The target was the IDEAL domain-containing protein from Bacillus nakamurai.

Target sequence: MELERSKLLKNQVQIVINLIQDRKRNNEHSFYDTLLNRLYKIYELLKEERLRNENINGAMRAYLDTNLVKSYSDPLVIELDKLEMLLK

Starting minibinder: MSPQDRFERLLREHGAEEALGIFRRLRRYPARNPELKEAVAEEIRAAMEKHPELRGELEAFLERAMAQ

A model of the two together, with the target as the first chain:
């Protein structure tokens, strides 16, 4: 994995984790817990330089199907989209 | 060049960054939730106000987004 891409991935994973943690403080939802668990695993693999084919496929669709999303301009939608693109 | 790629370039060339973002995300993740569909419609209409030169193209986009 390229050094620049690896740094971008770690940063983007952290951005998404932070957004979800902030939202959880005000609104519990199983989607948040499920996605956080996936992101923690991806982040650990990134730190160990062992990330291969791990991804967040399906996470955006699951989020958009909740009642949590009011707009495609939702910061979590934007940052999830960026992360999914980086993991491709 | 696909029609979708042409539309993305058109939006970018006119500085319609909000509409471009919505288009890209809808292209990858269609809206199923009626409330989210309505929010998309409102955002596309707002883009028409900001970019009247793109009204025809944005009207076509709105029609497609609501039809899916």
């Amino acid at each position: 994995m390229e050094l620049e891409r690896s740094k971008l991935l770690k940063n983007q994973v952290q951005i998404v984790i932070n957004l979800i943690q902030d939202r959880k403080r005000n609104n519990e939802h199983s989607f948040y817990d499920t996605l956080l668990n996936r992101l923690y695993k991806i982040y650990e693999l990134l730190k160990e330089e062992r990330l291969r084919n791990e991804n967040i496929n399906g996470a955006m669709r699951a989020y958009l199907d909740t009642n949590l999303v009011k707009s495609y301009s939702d910061p979590l939608v934007i940052e999830l989209d960026k992360l999914e693109m980086l993991l491709k | 060049m696909s029609p979708q790629d042409r539309f993305e370039r058109l939006l970018r060339e006119h500085g319609a960054e909000e509409a471009l973002g919505i288009f890209r995300r809808l292209r990858r993740y269609p809206a199923r939730n009626p409330e989210l569909k309505e929010a998309v419609a409102e955002e596309i209409r707002a883009a028409m106000e900001k970019h009247p030169e793109l009204r025809g193209e944005l009207e076509a986009f709105l029609e497609r987004a609501m039809a899916q």

None of these binders was made or tested, so every structure and outcome described is a prediction.

The first candidate put tryptophan in place of Arg28, a residue of the binder's second helix that formed a salt bridge with target Asp81 and lay against target Met85. It ranked far worse than the starting design, which remained the template, the best design so far. No reliable binding arrangement emerged. Tryptophan cannot pair with a carboxylate as arginine does, and its bulk may have added to that loss.

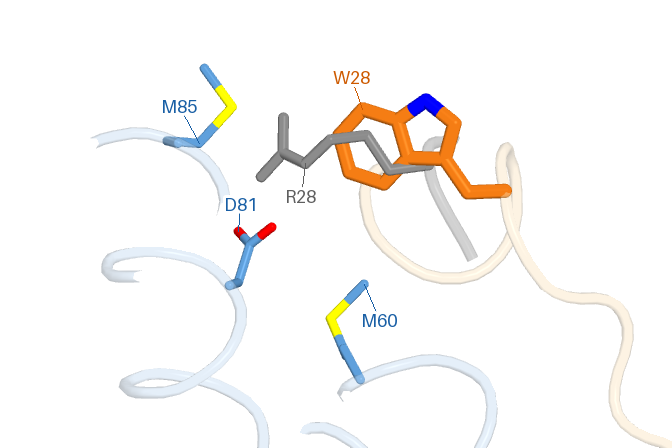
Tryptophan in place of Arg28 near target Met60, Asp81 and Met85, with the old side chain gray, the new one orange and target residues blue. Here and below, any dashes link polar atoms that lie close in one sampled model; a bond that most other predictions lack is treated as absent in the text.

Next came leucine in place of Phe7, in the first helix, where phenylalanine had no consistent contact with the target. The calculation favored this candidate, and it became the template. Leucine made no lasting contact either, so the interface did not explain the gain; the binder's own packing may have changed.

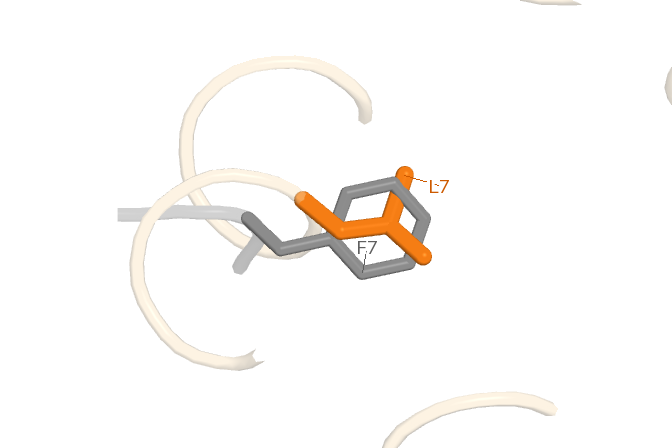
Leucine in place of Phe7, with no target residue close enough to be drawn.

Lysine in place of Tyr29 altered the loop after the second helix. The tyrosine rested on target Met60, Leu64 and Glu84, hydrogen-bonded to Asp81 and Glu84, and made a backbone hydrogen bond to target Tyr72. The candidate ranked far worse and could not be placed on the target with confidence. A positive charge near two acidic residues was apparently no substitute for a ring that covered nonpolar surface while presenting a hydroxyl.

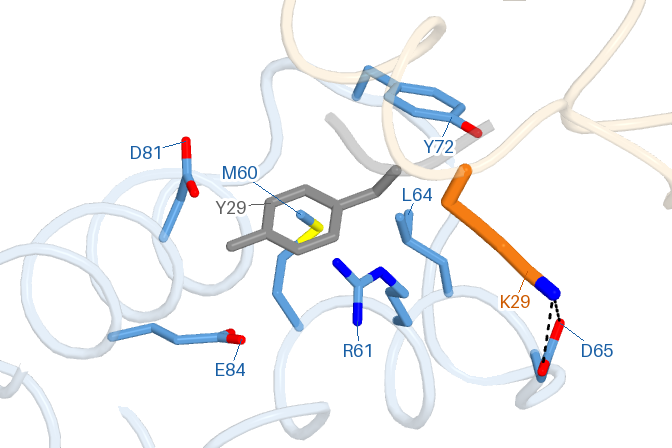
Lysine in place of Tyr29, among target residues including Met60, Leu64, Asp81 and Glu84.

In the third helix, isoleucine was tried in place of Leu36, which touched target Leu64, Ser71 and Tyr72. This ranked worse. Isoleucine kept Tyr72 but otherwise shifted to target Val69 and Lys70. Binder Ala39 gained contact with target Ser71, while hydrogen bonds from binder Arg25 to the Tyr72 backbone and from binder Glu43 to Ser71 disappeared. Branching closer to the backbone probably changed how the helix sat against this target loop.

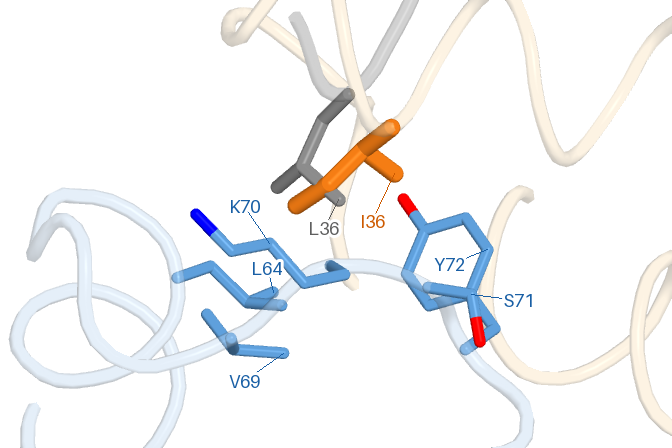
Isoleucine in place of Leu36, with target Leu64, Val69, Lys70, Ser71 and Tyr72.

A double mutation put leucine in place of both Pro30 and Ala31 in the binder's loop. Pro30 made a backbone hydrogen bond to target Arg61; Ala31 made one to target Tyr72 and also nestled against it. The pair was strongly disfavored, and the calculation found no dependable complex. Backbone bonds depend on loop shape, which losing the proline or crowding the alanine site could have disturbed, though the two effects were not separated.

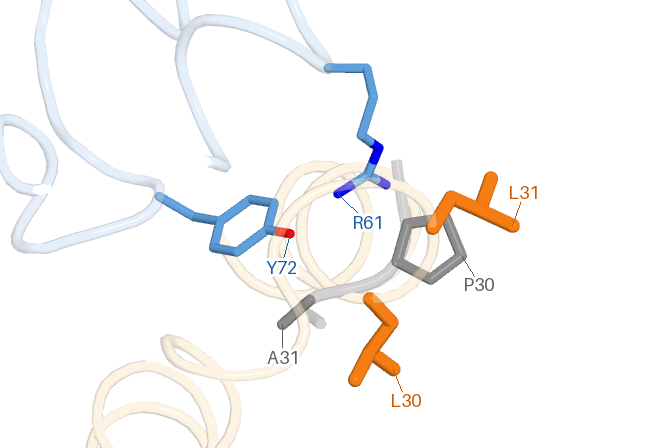
Leucines in place of Pro30 and Ala31, laid onto the template's pose beside target Arg61 and Tyr72.

Another candidate combined arginine in place of Tyr29 with leucine in place of Asn33. Tyr29 spanned the target's Met60, Leu64, Asp81 and Glu84, and Asn33, also in the loop, hydrogen-bonded to the backbone of target Leu64. The result ranked far worse, with no trustworthy bound structure. Removal of the tyrosine was a plausible cause given the lysine result, but a contribution from Leu33 could not be excluded.

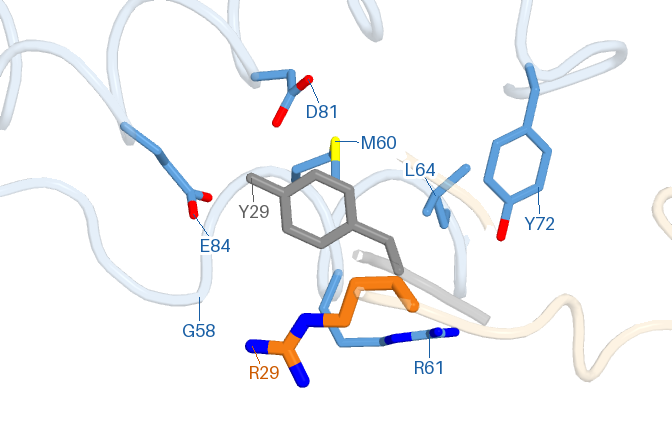
Arginine in place of Tyr29, among target residues including Met60, Arg61, Leu64, Asp81 and Glu84.

Aspartate in place of Asn33 changed only the residue bonded to the target's Leu64 backbone. The ranking was about the same, and the template was kept. Asp33 lost that hydrogen bond and merely grazed target Asn67, suggesting that the bond had contributed little.

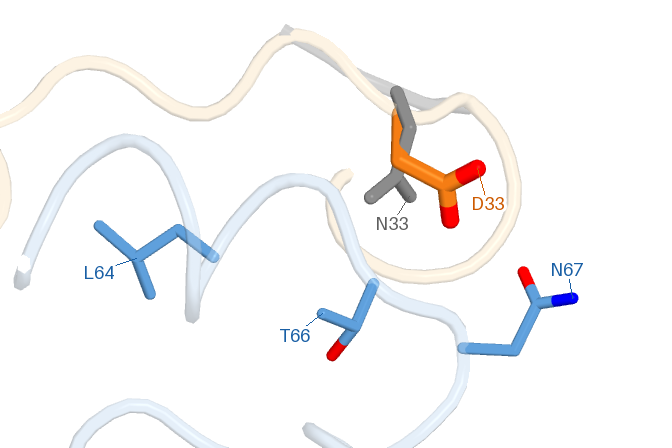
Aspartate in place of Asn33, with target Leu64, Thr66 and Asn67.

Tryptophan in place of Pro30 was then paired with lysine in place of Arg32. Proline had its backbone bond to target Arg61, while Arg32, further along the loop, lay against Arg61 despite their like charges and formed a salt bridge with target Asp65. The calculation strongly disfavored the candidate and left its placement uncertain. Lysine kept the charge but lacked arginine's flat guanidinium group, and tryptophan removed proline's backbone constraint; either could have mattered.

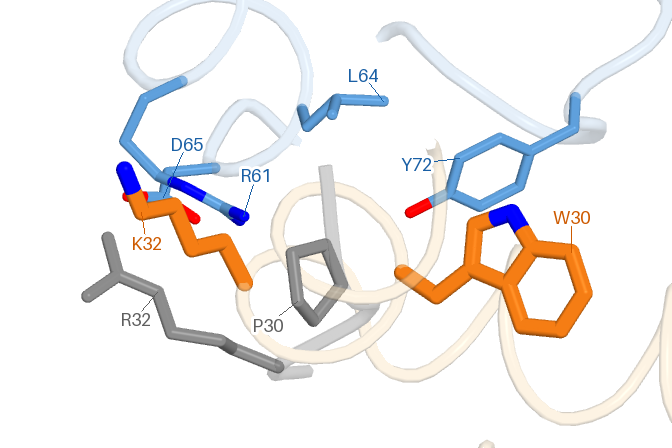
Tryptophan in place of Pro30 and lysine in place of Arg32, laid onto the template's pose with target Arg61, Leu64, Asp65 and Tyr72.

In the fourth helix, leucine went in place of Phe61, which had no persistent contact with the target. This candidate ranked worse. Leucine likewise stayed off the interface, but binder Arg25 lost its contact with target Ile78. The effect was presumably indirect, and the contacts did not reveal how it arose.

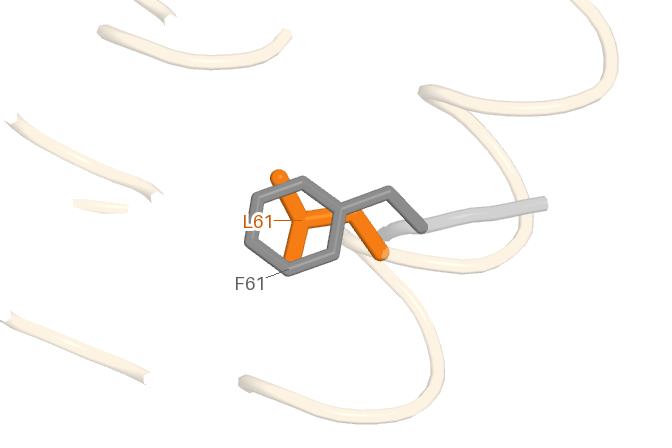
Leucine in place of Phe61, with no target residue near enough to show.

Alanine in place of Phe61 cut the same noncontacting side chain back to a methyl group. It ranked better and was carried forward alongside Leu7. Ala61 did not engage the target, but binder Glu43 gained a hydrogen bond to the backbone of target Tyr72. The helices may have settled differently, although the opposite results for leucine and alanine argued against a simple preference for smaller residues.

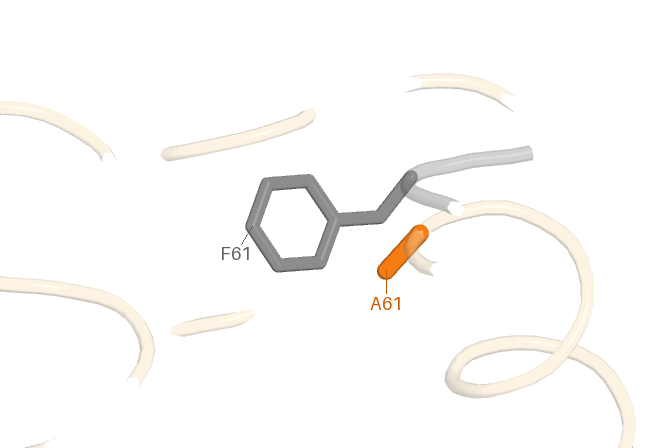
Alanine in place of Phe61, with no target residue within drawing range.

On this template, phenylalanine was put in place of Arg28, the partner of target Asp81 and Met85. The mutation was disfavored. The new ring found no stable contact, binder Tyr29 lost both its hydrogen bond and its packing with Asp81, and binder Arg25 lost target Ile78. Taken with the tryptophan result, this suggested that the salt bridge helped hold neighboring residues in position, a job neither aromatic side chain could do.

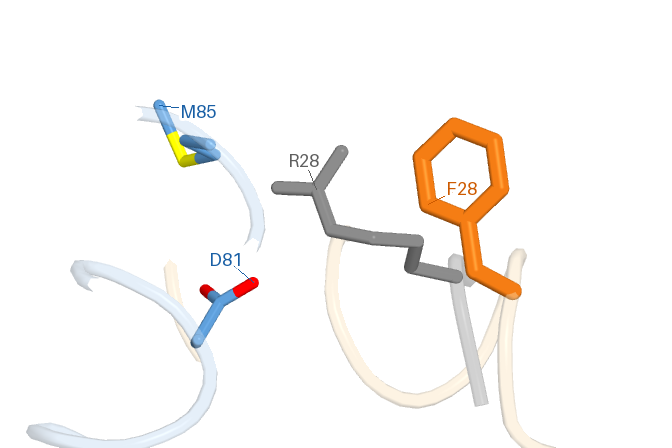
Phenylalanine in place of Arg28, with target Asp81 and Met85.

The following candidate carried phenylalanine in place of Arg32, which lay along target Arg61 and paired with target Asp65. It ranked far worse, and no convincing bound arrangement was found. An aromatic ring can stack on an arginine, but it offers aspartate no countercharge, so the missing salt bridge was a likely cause.

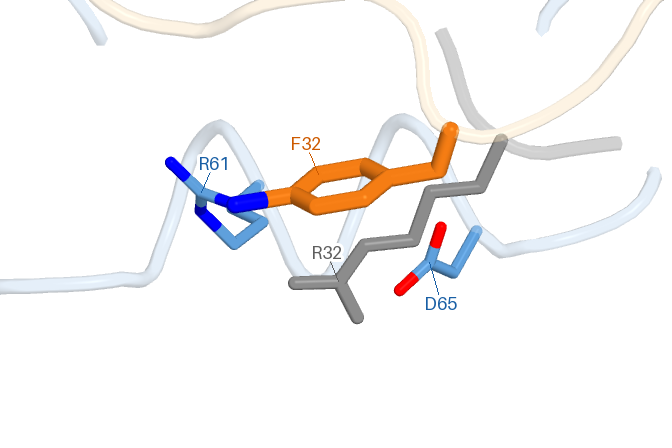
Phenylalanine in place of Arg32, with target Arg61 and Asp65.

Two mutations in the third helix put arginine in place of both Glu38 and Ala39. Glu38 had no regular target partner, and Ala39 only brushed target Lys70. The calculation favored the pair, and both entered the template. Arg38 remained off the interface, Arg39 lay against Lys70 despite the like charge, and binder Leu36 lost contact with target Leu64. Packing by the longer side chain or the shift in the binder's surface charge may have helped, but neither mutation was assessed alone.

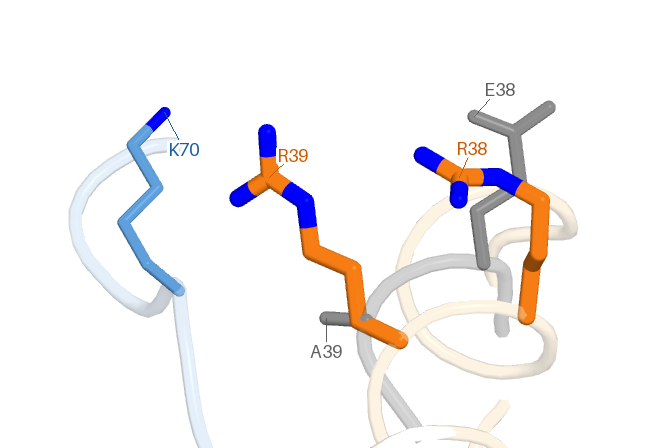
Arginines in place of Glu38 and Ala39, with target Lys70.

Valine was then tried in place of Leu36, which in this template rested on target Tyr72. The candidate ranked far worse. Valine made only glancing contacts with target Leu64, Thr66, Val69 and Tyr72. Binder Asn33 gained hydrogen bonds to target Asn67 and the backbone of Asp65 and Thr66, evidently without compensating. Like isoleucine, valine branches next to the backbone, and being shorter it probably reached Tyr72 less well.

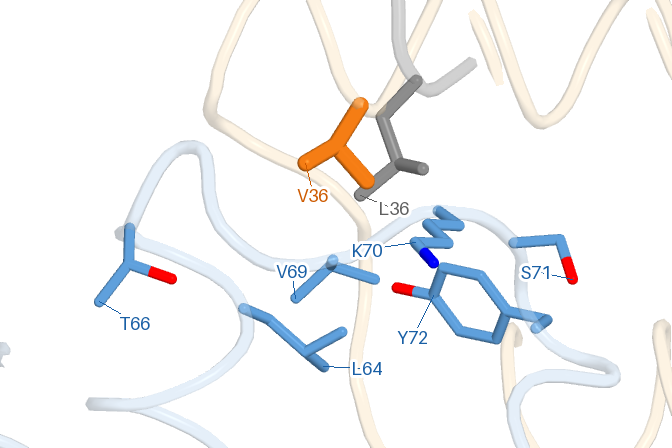
Valine in place of Leu36, with target residues including Leu64, Thr66, Val69 and Tyr72.

Tryptophan in place of Tyr29 exchanged one aromatic residue for another at the site touching target Met60, Leu64, Asp81 and Glu84. It was strongly disfavored. Tryptophan contacted target Met60 and Arg61 and kept the backbone bond to Tyr72, but the hydrogen bonds to both acids were gone. Binder Asn33 and Leu36 picked up contacts, while binder Glu43 lost interactions with target Ser71, Tyr72 and Ser73. The site appeared to need tyrosine's particular size and hydroxyl as well as a ring.

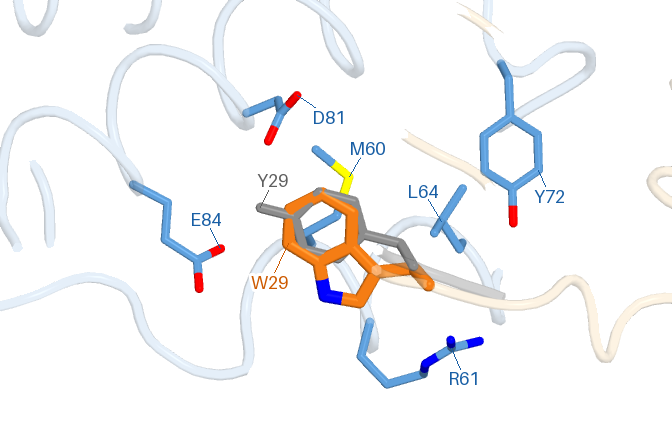
Tryptophan in place of Tyr29, with target Met60, Arg61, Leu64, Tyr72, Asp81 and Glu84.

In the second helix, methionine went in place of Ile22, which just reached target Tyr72 and Ser73. The ranking was essentially unchanged, and isoleucine was retained. Methionine settled more fully against Tyr72, but binder Glu43 lost its hydrogen bond to Ser73, so gain and loss may have canceled.

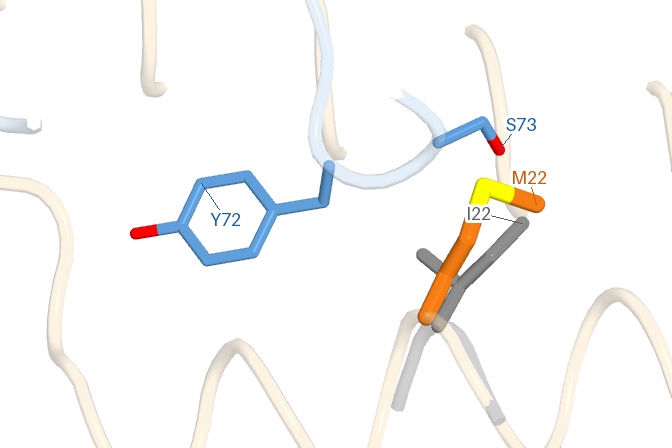
Methionine in place of Ile22, with target Tyr72 and Ser73.

Aspartate in place of Asn33 returned, now with glutamate in place of Ala46 in the third helix. Neither original residue held a target contact in this template. Together the mutations ranked worse. The new residues made no steady contacts either, leaving the decline unexplained. The earlier neutral result for Asp33 cast some suspicion on Glu46 or the combined negative charge, but it came from a different template.

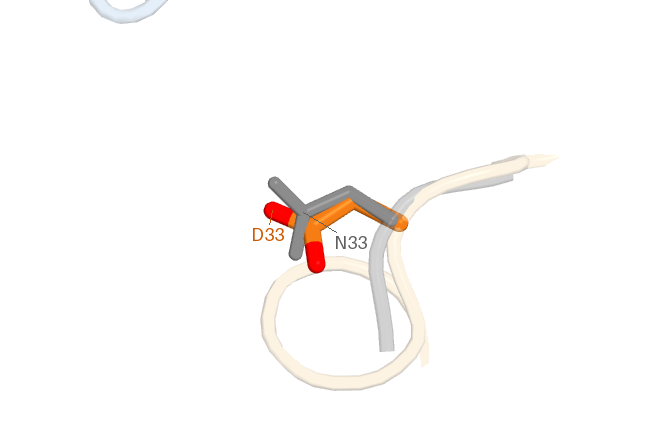
Aspartate in place of Asn33, with no target residue close enough to appear.

Tryptophan in place of Pro30 was also tried alone, replacing the residue whose backbone bonded to target Arg61. The calculation strongly disfavored it. Trp30 held no target contact, binder Tyr29 lost target Leu64 and its backbone bond to target Tyr72, and binder Arg25 no longer leaned on Tyr72. New contacts from binder Glu18, Ile22 and Leu26 to target Ser73, Tyr72 and Leu64, respectively, suggested a shifted fit. Proline probably maintained the loop shape that its neighbors needed.

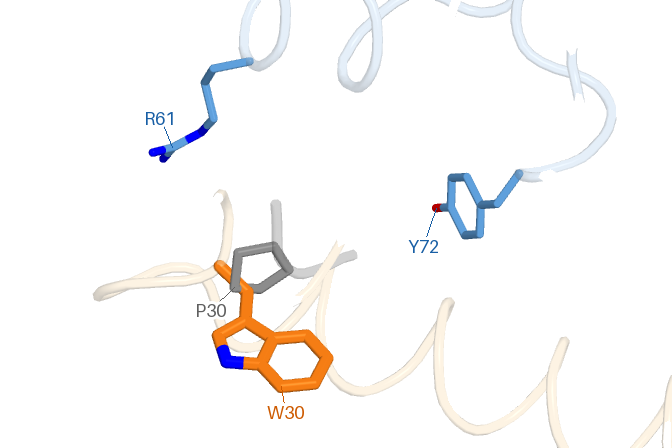
Tryptophan in place of Pro30, with target Arg61 and Tyr72.

The best design overall carried leucine in place of Phe7, arginine in place of both Glu38 and Ala39, and alanine in place of Phe61. It ranked far better than the starting design, and its interface was predicted with confidence.

Final sequence: MSPQDRLERLLREHGAEEALGIFRRLRRYPARNPELKRRVAEEIRAAMEKHPELRGELEAALERAMAQ

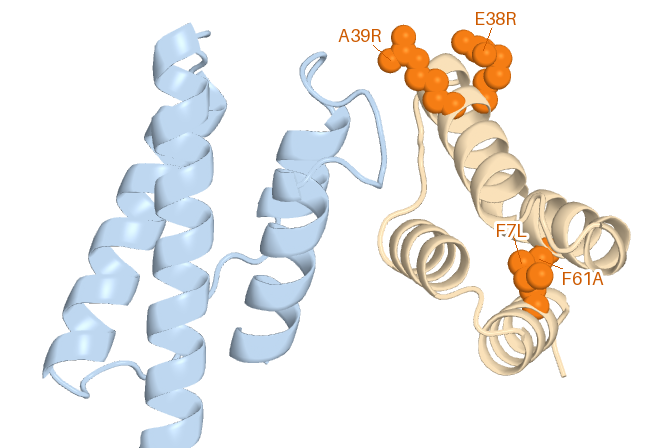
The final complex, with the target pale blue, the binder pale orange and the side chains that differ from the start shown as orange spheres.

Against this target, the predictions favored keeping binder residues 28 to 32 intact. That meant arginine at 28 for target Asp81, tyrosine at 29 to cover target Met60 and Leu64 while bonding to Asp81 and Glu84, proline at 30 for the backbone bond to target Arg61, and arginine at 32 for target Asp65. Binder Ala31 supplied a backbone bond to target Tyr72, though it was never mutated alone.

Target Tyr72 was the other focus, surrounded by binder Arg25, Leu26, Ala31, Leu36 and Val40, with binder Glu43 hydrogen-bonding along the target loop from Ser71 to Ser73. Leucine was preferred at 36, while the roles of positions 25, 26, 40 and 43 rested on modeled contacts alone. The calculation disfavored aromatic replacements for the salt-bridging arginines, basic or larger residues at 29, bulk at 30 and branching near the backbone at 36. Its gains came at the rim near target Lys70 and away from the interface, with the central side chains left as they were.